# Tracing a minibinder interface with a Cephalotus protein

The target was the putative plant transposon protein domain-containing protein from Cephalotus follicularis.

Target sequence: MKEFYVNILTSSSVDLCTKVKYKEIELSYKTLASILDIPCEGARGWNQRNWIIDSAFNKEECVRMLFGESAHVMQRMYSRNLSLHLRFLHCVVAIHILPKVGGFDEVTHIEAFMMFHIITGQKINVPKLIINHMQAMHSRENARLPYSNIITKILMHFRVDLSGELHHAL

Starting minibinder sequence: SSQERFNKMLDELWASYKEVKGKSVQDVDKENPGASPLELLKEAFGEEGMESFMDDFLKAFLKFLKNL

This is the structural model for those sequences.
Amino acid sequence: MKEFYVNILTSSSVDLCTKVKYKEIELSYKTLASILDIPCEGARGWNQRNWIIDSAFNKEECVRMLFGESAHVMQRMYSRNLSLHLRFLHCVVAIHILPKVGGFDEVTHIEAFMMFHIITGQKINVPKLIINHMQAMHSRENARLPYSNIITKILMHFRVDLSGELHHAL
Amino acid sequence: SSQERFNKMLDELWASYKEVKGKSVQDVDKENPGASPLELLKEAFGEEGMESFMDDFLKAFLKFLKNL
Repeated sequence: MKEFYVNILTSSSVDLCTKVKYKEIELSYKTLASILDIPCEGARGWNQRNWIIDSAFNKEECVRMLFGESAHVMQRMYSRNLSLHLRFLHCVVAIHILPKVGGFDEVTHIEAFMMFHIITGQKINVPKLIINHMQAMHSRENARLPYSNIITKILMHFRVDLSGELHHAL
Repeated sequence: SSQERFNKMLDELWASYKEVKGKSVQDVDKENPGASPLELLKEAFGEEGMESFMDDFLKAFLKFLKNL
């Protein structure tokens, strides 16, 4: 787990590169999609601090759909102002898809972006968003490291030797 | 529409909650404004029931994503 995150290279563009037990890992979002058996098509914009800038994405429509016709894109987004069904969807996003440690009372821009695509049925590249989130967690000190089950699947896919650990743990 | 499919998935998932509470999701929301959905599920079903509800949703959600 820690070796996976510590060795992430601040490399080029869109994919994740790391090293575990001397094995070089180049993880594309397409490979992650195959590992998880989910689609890798659609929206993949990423911004932790502000709205995604994309001609296909209407942030005003997003905020109004989630929070009502009087909501404005400059306002902070709070979970308590979502309907019960949308508060539940937010929990799923914030706990399982883009896991975070705290701040569950707020809806972040990337969380709202994802929720909007889900409820409107627009294609969204979940594997790419997961990779972006892994890269964002790489730079954080003292953070709990998310995605332990997914990382195990990645290491198995790249044939990182885990057999010694299984024999010792039993 | 896709929005209708998503709403139908949620309605089906929350049907057992509606049965236990004897109220619509809308009525529960009005009576518990801003309440945590996980706490509402724990109150109705207990910790294990809430976890089972989440597992059922994740299965339905992955299927929804595959067909998106």

Every structure and binding outcome described here was predicted by computation, and none was measured.

## The edges of the interface

The first mutant, D29N+G34D+L68Q, was predicted to bind about as tightly as the starting design, which remained the reference, the best design so far. On binder helix 2, Asn29 replaced a salt bridge to the target's Arg87 with a hydrogen bond, and a bond to the backbone of target Leu84 was lost. At the binder's C-terminus, Gln68 gained a hydrogen bond to the backbone of target Ile118, perhaps compensating. Binder loop residue 34 stayed peripheral.

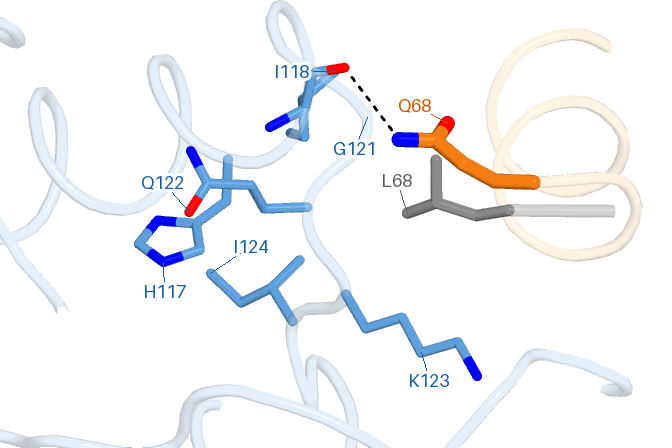
L68Q beside target Ile118, Gly121 and Gln122, with the old side chain in gray, the new one in orange and target residues in blue. These views use one predicted model apiece and draw its polar contacts as dashes; the text follows the consensus of the predictions, so the two can differ.

G34D+L62F increased predicted affinity and became the reference. On binder helix 4, Leu62 had rested against only Ile38 of the target, whereas Phe62 also reached its Leu36 and Ile97. The binder's Asp34 made no lasting contact. Fuller coverage of this hydrophobic patch may have helped, although neither mutation was tested alone.

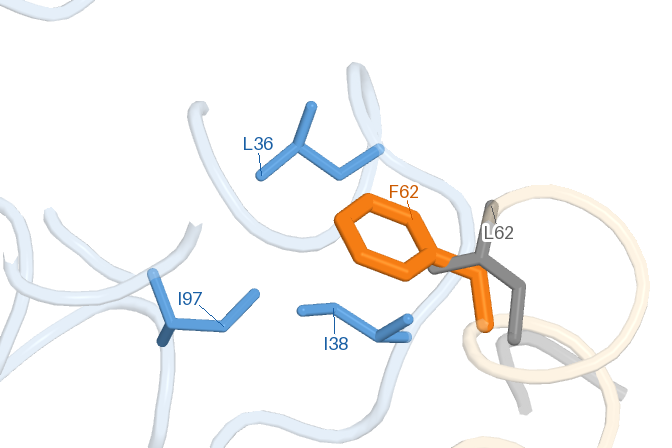
L62F with target Leu36, Ile38 and Ile97.

F6E+N7H+L68A brought a large predicted loss. On binder helix 1, Glu6 gave up the phenylalanine's packing against target His85 and Leu89, and His7 only grazed that histidine. The binder's short Ala68 no longer lay against target Gly121 and Gln122. Placing a carboxylate near a hydrophobic surface was probably costly, but all three positions lost contacts.

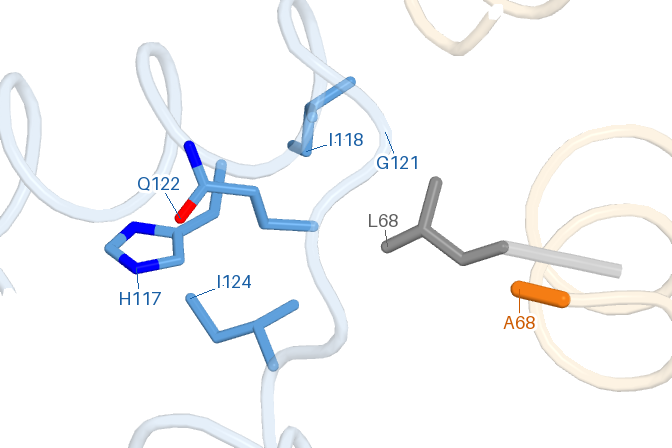
L68A near target Ile118, Gly121 and Gln122.

## Helices 1 and 4 against the target's central helix

The calculation disfavored F53Y+F57Q. Both of these helix 4 phenylalanines had pressed against target Phe88. The binder's Tyr53 scarcely reached it, and Gln57 left it, keeping target Val92 and hydrogen bonding to target His96. The new polar contact apparently did not repay the lost aromatic packing.

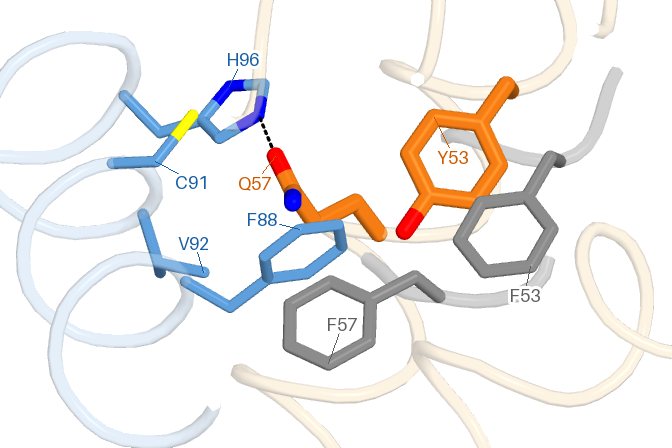
F53Y+F57Q with target Phe88, Val92 and His96.

F6H+L10H+F64L was predicted to bind much more weakly. The binder's His6 kept target Leu89 but lost His85, while its His10 kept target His85 but lost Phe88. On helix 4, Leu64 fell short of target Ile118, which the phenylalanine had reached. Histidine is more polar than either residue it replaced and may have suited this largely nonpolar face poorly.

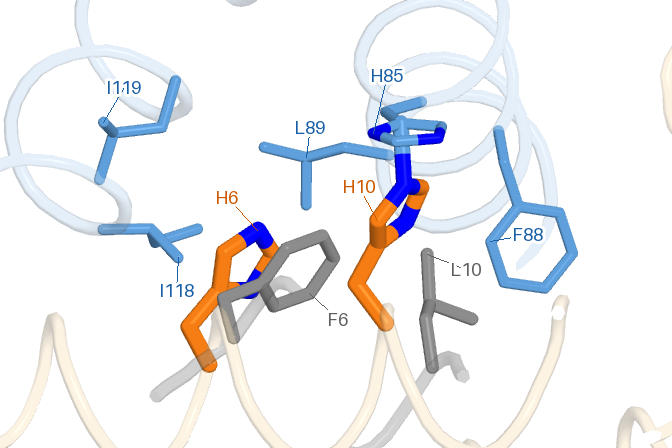
F6H+L10H facing target His85, Phe88 and Leu89.

Predicted affinity decreased with F6Y+F61A. The binder's Phe61 had nestled among target Leu89, Val92, Ile97 and Ile118, and alanine retained almost none of that packing. Its Tyr6 moved from target His85 and Leu89 to Ile119. The space vacated by the large ring at position 61 seemed the likelier cause, though the mutations were not separated.

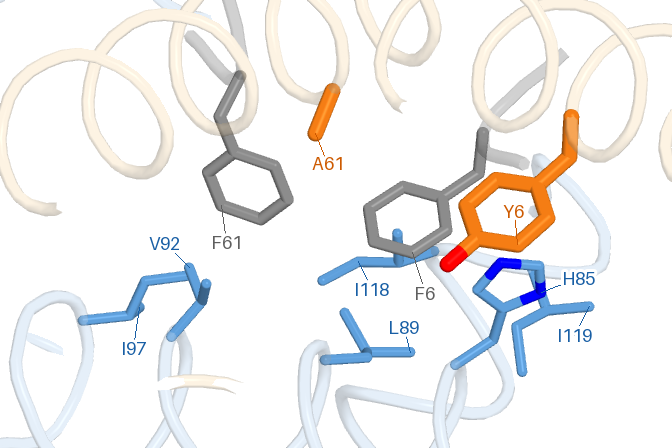
F6Y+F61A among target Leu89, Val92, Ile97, Ile118 and Ile119.

D55W+F57K+L65W was predicted to destabilize the complex greatly. The binder shifted on the target, and none of the three new helix 4 side chains held a stable contact. Position 55 had had none to lose, but position 57 surrendered target Phe88 and Val92, and position 65 target Ile118. A charge in the hydrophobic center, extra bulk nearby, or both could have displaced the binder.

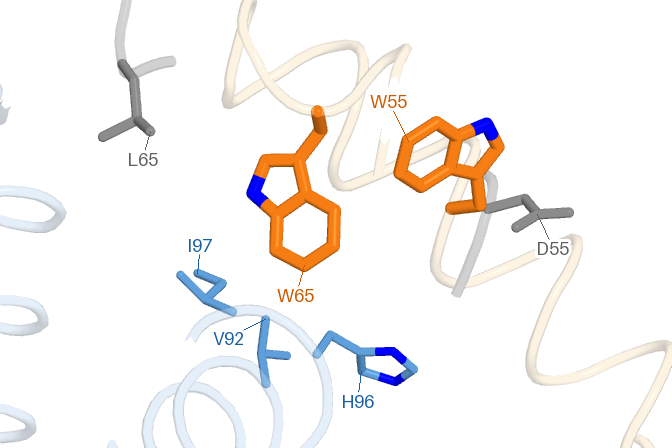
D55W+L65W with target Val92, His96 and Ile97, the old binder superimposed on the new pose.

F57Y+K66E was strongly disfavored by the calculation. The binder's Tyr57 still lay against target Phe88 and Val92, but the charge reversal at binder position 66 removed the salt bridge to target Asp37. Repulsion between the two acids was one plausible cost. Burying the tyrosine hydroxyl was another, since a polar group can pay for losing water even when packing is preserved.

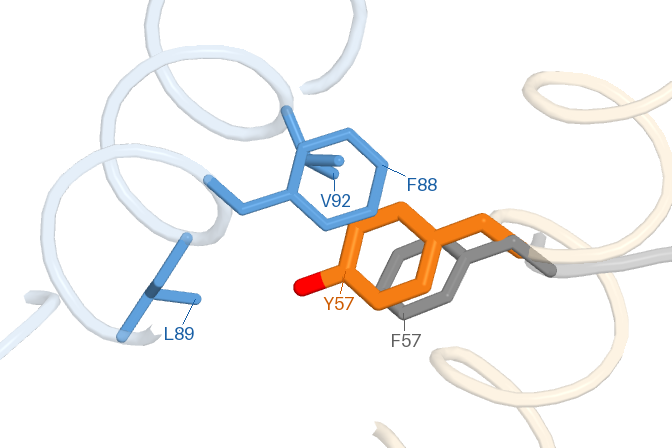
F57Y beside target Phe88, Leu89 and Val92.

With F6W+L65Y, predicted affinity decreased sharply. The binder's Trp6 packed against target Phe88 and Leu89 and hydrogen bonded to the His85 backbone. Its Tyr65 kept the leucine's contact with target Ile118, added Ile124 and Val126, and bonded to the Ile124 backbone. These gains did not explain the result. The larger rings may have disturbed the fit elsewhere, as binder Ser2 lost its hold on target Thr120 and Gly121, and binder Trp14 left target Phe88.

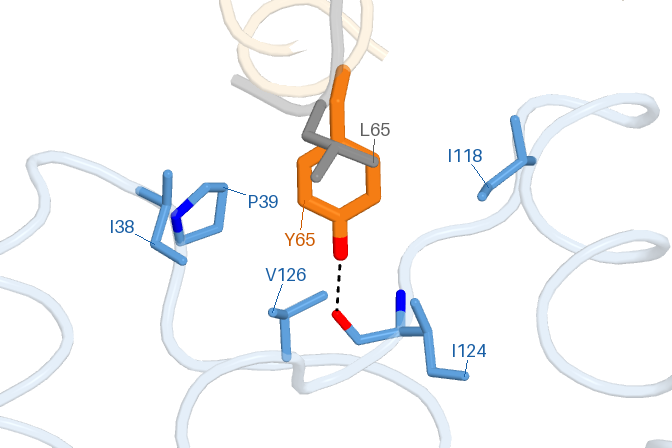
L65Y with target Ile118, Ile124 and Val126.

## The flanking patches and the surface around target Phe88

V25E+L68F gave a large predicted loss. On helix 2, Glu25 exchanged the valine's packing against target Leu84 for contact and a hydrogen bond with target His85. The binder's Phe68 kept target Gly121 and Gln122 and added Lys123. Meanwhile, binder Ser2 and Asn7 lost contacts, suggesting that the new side chains were accommodated at the expense of helix 1.

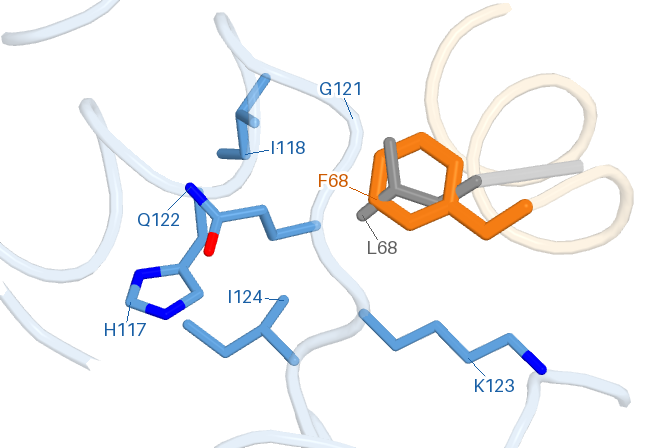
L68F beside target Gly121, Gln122 and Lys123.

N7T+F62L left predicted affinity essentially unchanged and was not carried forward. The binder's Thr7 only brushed target His85, where asparagine had packed, and the restored Leu62 again reached just target Ile38. The wider reach of a phenylalanine therefore seemed dispensable here, a reason for caution in crediting it with the earlier gain.

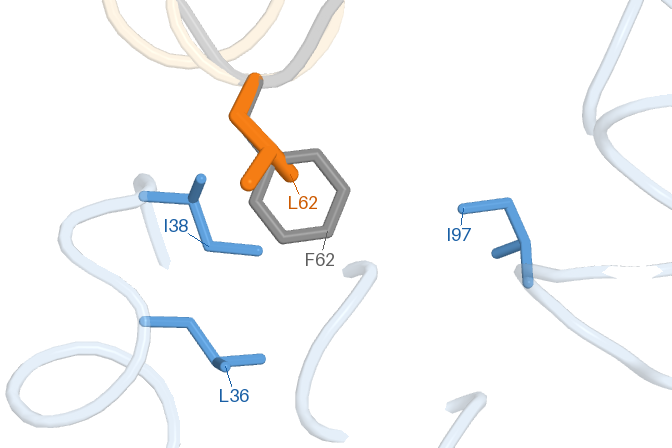
F62L with target Leu36, Ile38 and Ile97.

The helix 4 mutant F53I+F57L+L58Q was predicted to bind far more weakly. Its Gln58 stayed against target His96, as leucine had, but Ile53 and Leu57 both lost target Phe88, and the latter hardly reached target Val92. Hydrophobicity alone was apparently insufficient, perhaps because the smaller, branched side chains lacked the reach and flat faces of the rings.

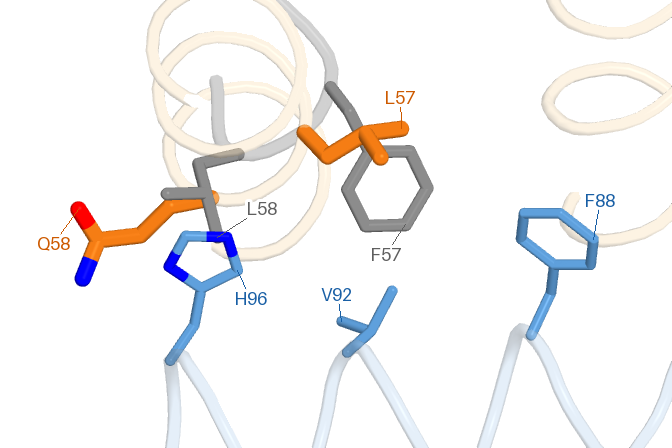
F57L+L58Q near target Phe88, Val92 and His96.

L38V+F57M was predicted to destabilize the complex. On binder helix 3, the shorter Val38 lost the leucine's contact with target Cys91. The binder's Met57 preserved packing with target Phe88 and Val92, although a flexible chain may have filled that site less well than a rigid ring. Either mutation could have been responsible.

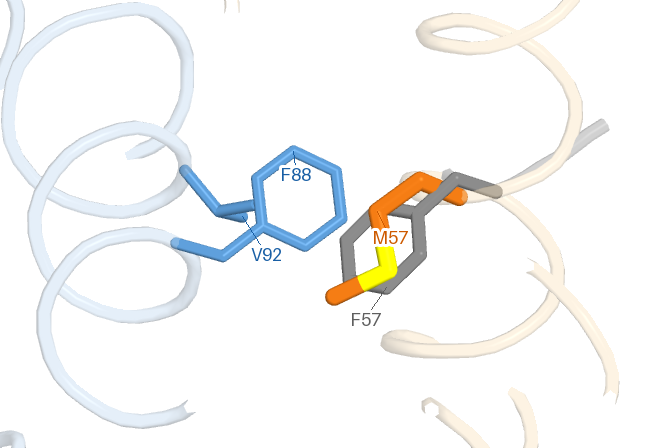
F57M against target Phe88 and Val92.

## Helix 1 and the neighboring helices

Q3L+W14F was favored by the calculation and became the reference, joining G34D+L62F. The binder's Gln3 had held target Ile119 through a hydrogen bond between backbones. Leu3 kept that bond and added side-chain packing, a natural match for isoleucine. The binder's Phe14 lay against target Phe88 as tryptophan had. The added hydrophobic contact offered a plausible explanation, although the smaller ring may also have contributed.

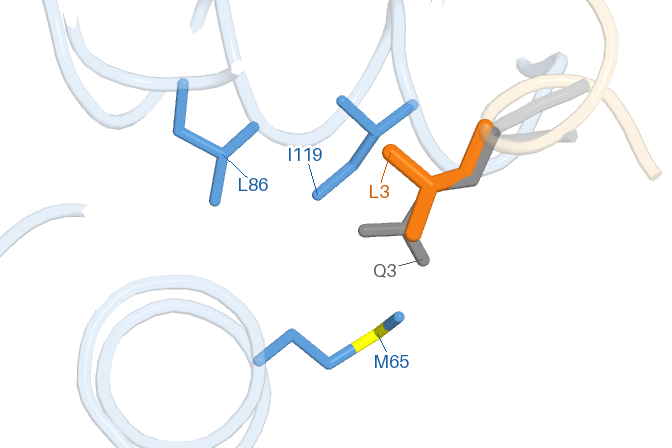
Q3L with target Met65, Leu86 and Ile119.

F6Y+L41I produced neither a predicted gain nor a loss, so the reference stood. The binder's Tyr6 retained packing with target His85 and Leu89 and hydrogen bonded to their backbones, while Ile41 on helix 3 lost target Phe88. These effects may have canceled. Tolerance of tyrosine here also supported the suspicion that F61A had driven the loss in F6Y+F61A.

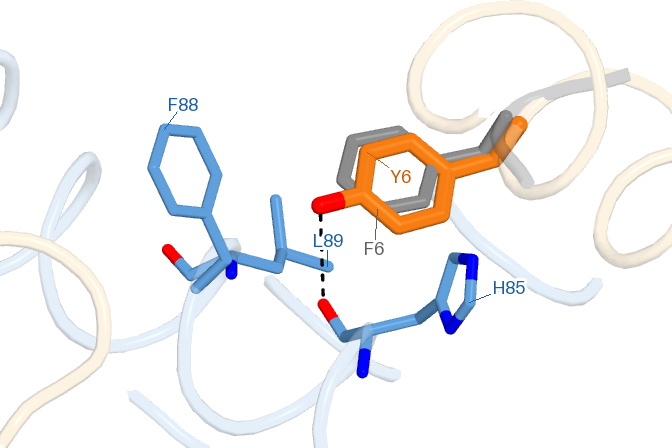
F6Y beside target His85, Phe88 and Leu89.

For L58M+F62D, predicted affinity was about level with the reference, which was kept. The binder's Met58 rested on target His96 as leucine had. Its Asp62 abandoned the target's Leu36, Ile38 and Ile97 and hydrogen bonded to His96 instead. Position 62 thus appeared to have both a hydrophobic and a polar partner within reach, which could explain its tolerance.

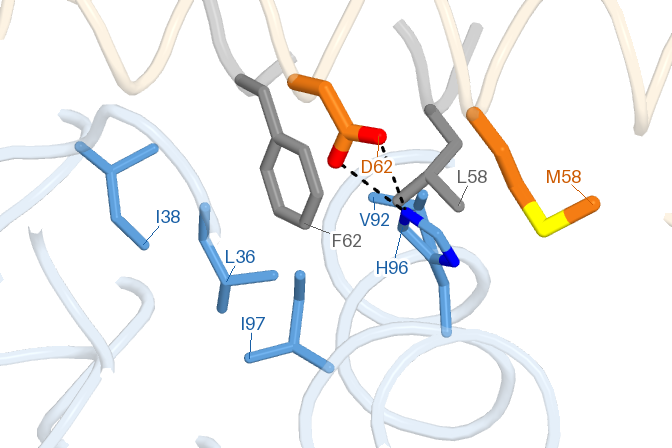
L58M+F62D with target Leu36, Ile38, His96 and Ile97.

## The polar rim and the hydrophobic center

Q26E+D29N+L68Q was predicted to bind more tightly and became the reference. On helix 2, Glu26 settled against target Leu84, which glutamine had only skimmed, and Asn29 traded the salt bridge with target Arg87 for a hydrogen bond. The binder's Gln68 bonded to the backbone of target Ile118, which a leucine side chain cannot do. D29N and L68Q had been part of the neutral first mutant, making Q26E a tempting explanation, but the different backgrounds prevented a clean assignment.

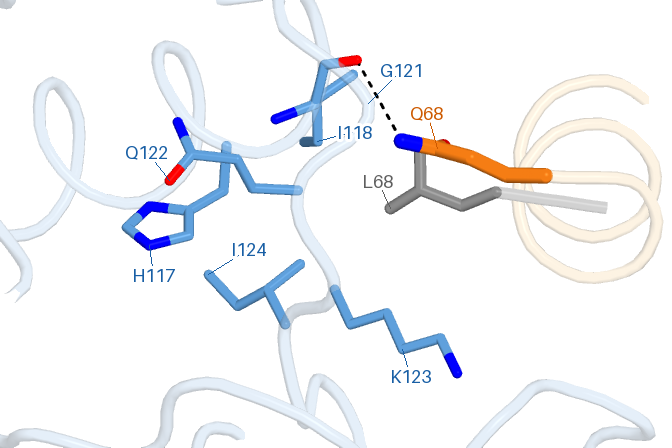
L68Q near target Ile118, Gly121 and Gln122.

The calculation strongly disfavored P37G+F61R+L65Q. On binder helix 3, Gly37 lost most of the proline's contact with target Arg87, Phe88 and Cys91. The binder's Arg61 withdrew from target Leu89, Val92 and Ile97 to bond with the backbones of His117 and Gln122, and its Gln65 lost target Val126. The binder also changed position, plausibly because several nonpolar anchors had gone at once.

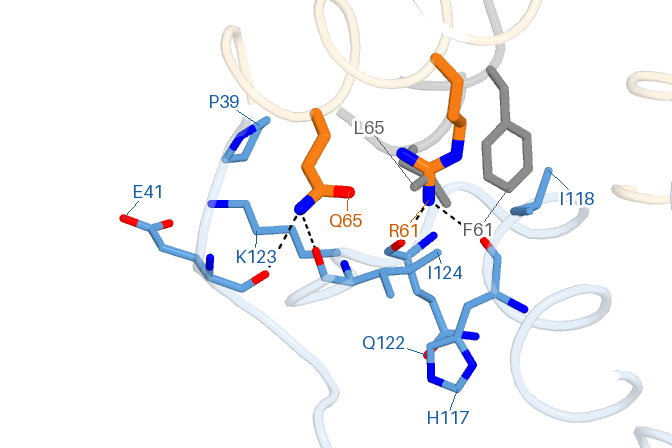
F61R+L65Q with target His117, Ile118 and Gln122, the old binder superimposed on the new pose.

A large predicted loss followed L10H+P33L+F57L. The binder's His10 kept both of the leucine's target partners, His85 and Phe88, and added a hydrogen bond to the former. Binder loop residue 33 had no lasting contact before or after. Its Leu57 retained target Val92 but lost Phe88, as did the neighboring binder Phe53. Disrupted aromatic packing was again a likely cause, possibly compounded by partial burial of a polar histidine.

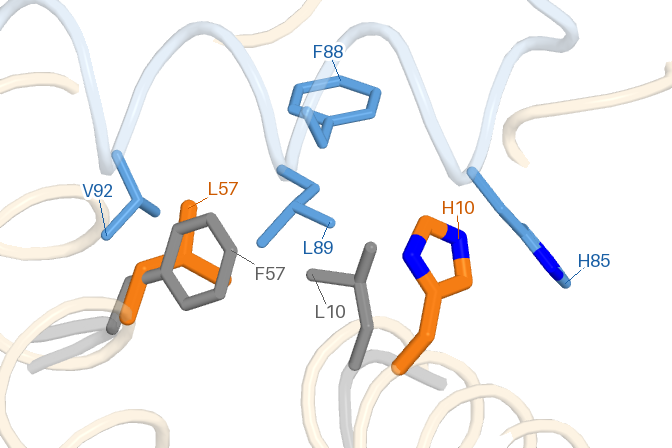
L10H+F57L with target His85, Phe88 and Val92.

## The whole interface

The best design was the Q26E+D29N+L68Q mutant, which carried Q3L+W14F+Q26E+D29N+G34D+L62F+L68Q in all. It was predicted to bind far more tightly than the starting design, and its interface was modelled with confidence.

Final sequence: SSLERFNKMLDELFASYKEVKGKSVEDVNKENPDASPLELLKEAFGEEGMESFMDDFLKAFFKFLKNQ

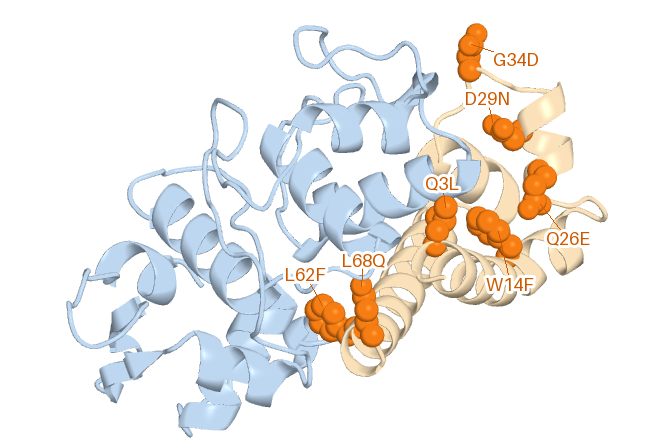
The final complex, with the target in pale blue, the binder in pale orange and side chains that differ from the start as orange spheres.

The predictions favored a binder that covered the target's Phe88, Leu89 and Val92 with closely fitting nonpolar side chains. Binder Phe53, Phe57 and Phe61 formed the center, supported by Leu10, Pro37, Leu38 and Leu65, with phenylalanine or tyrosine at position 6. Every mutant that replaced Phe57 was disfavored, even with tyrosine or methionine, although each also carried other mutations.

Around that center, the favored binder placed Leu3 against target Ile119, Phe14 against target Phe88, Val25 and Glu26 against target Leu84, and Lys66 opposite target Asp37. Its amides at positions 29 and 68 offered hydrogen bonds to target Arg87 and the Ile118 backbone. Binder position 62 was permissive, accepting phenylalanine, leucine or aspartate in the combinations tried.

The predictions argued against charges at binder positions 6, 57 and 61, smaller replacements for the central rings, histidine at 10, bulky aromatics at 65 and an acid at 66. Extra hydrogen bonds generally did not rescue mutants that gave up the central aromatic packing.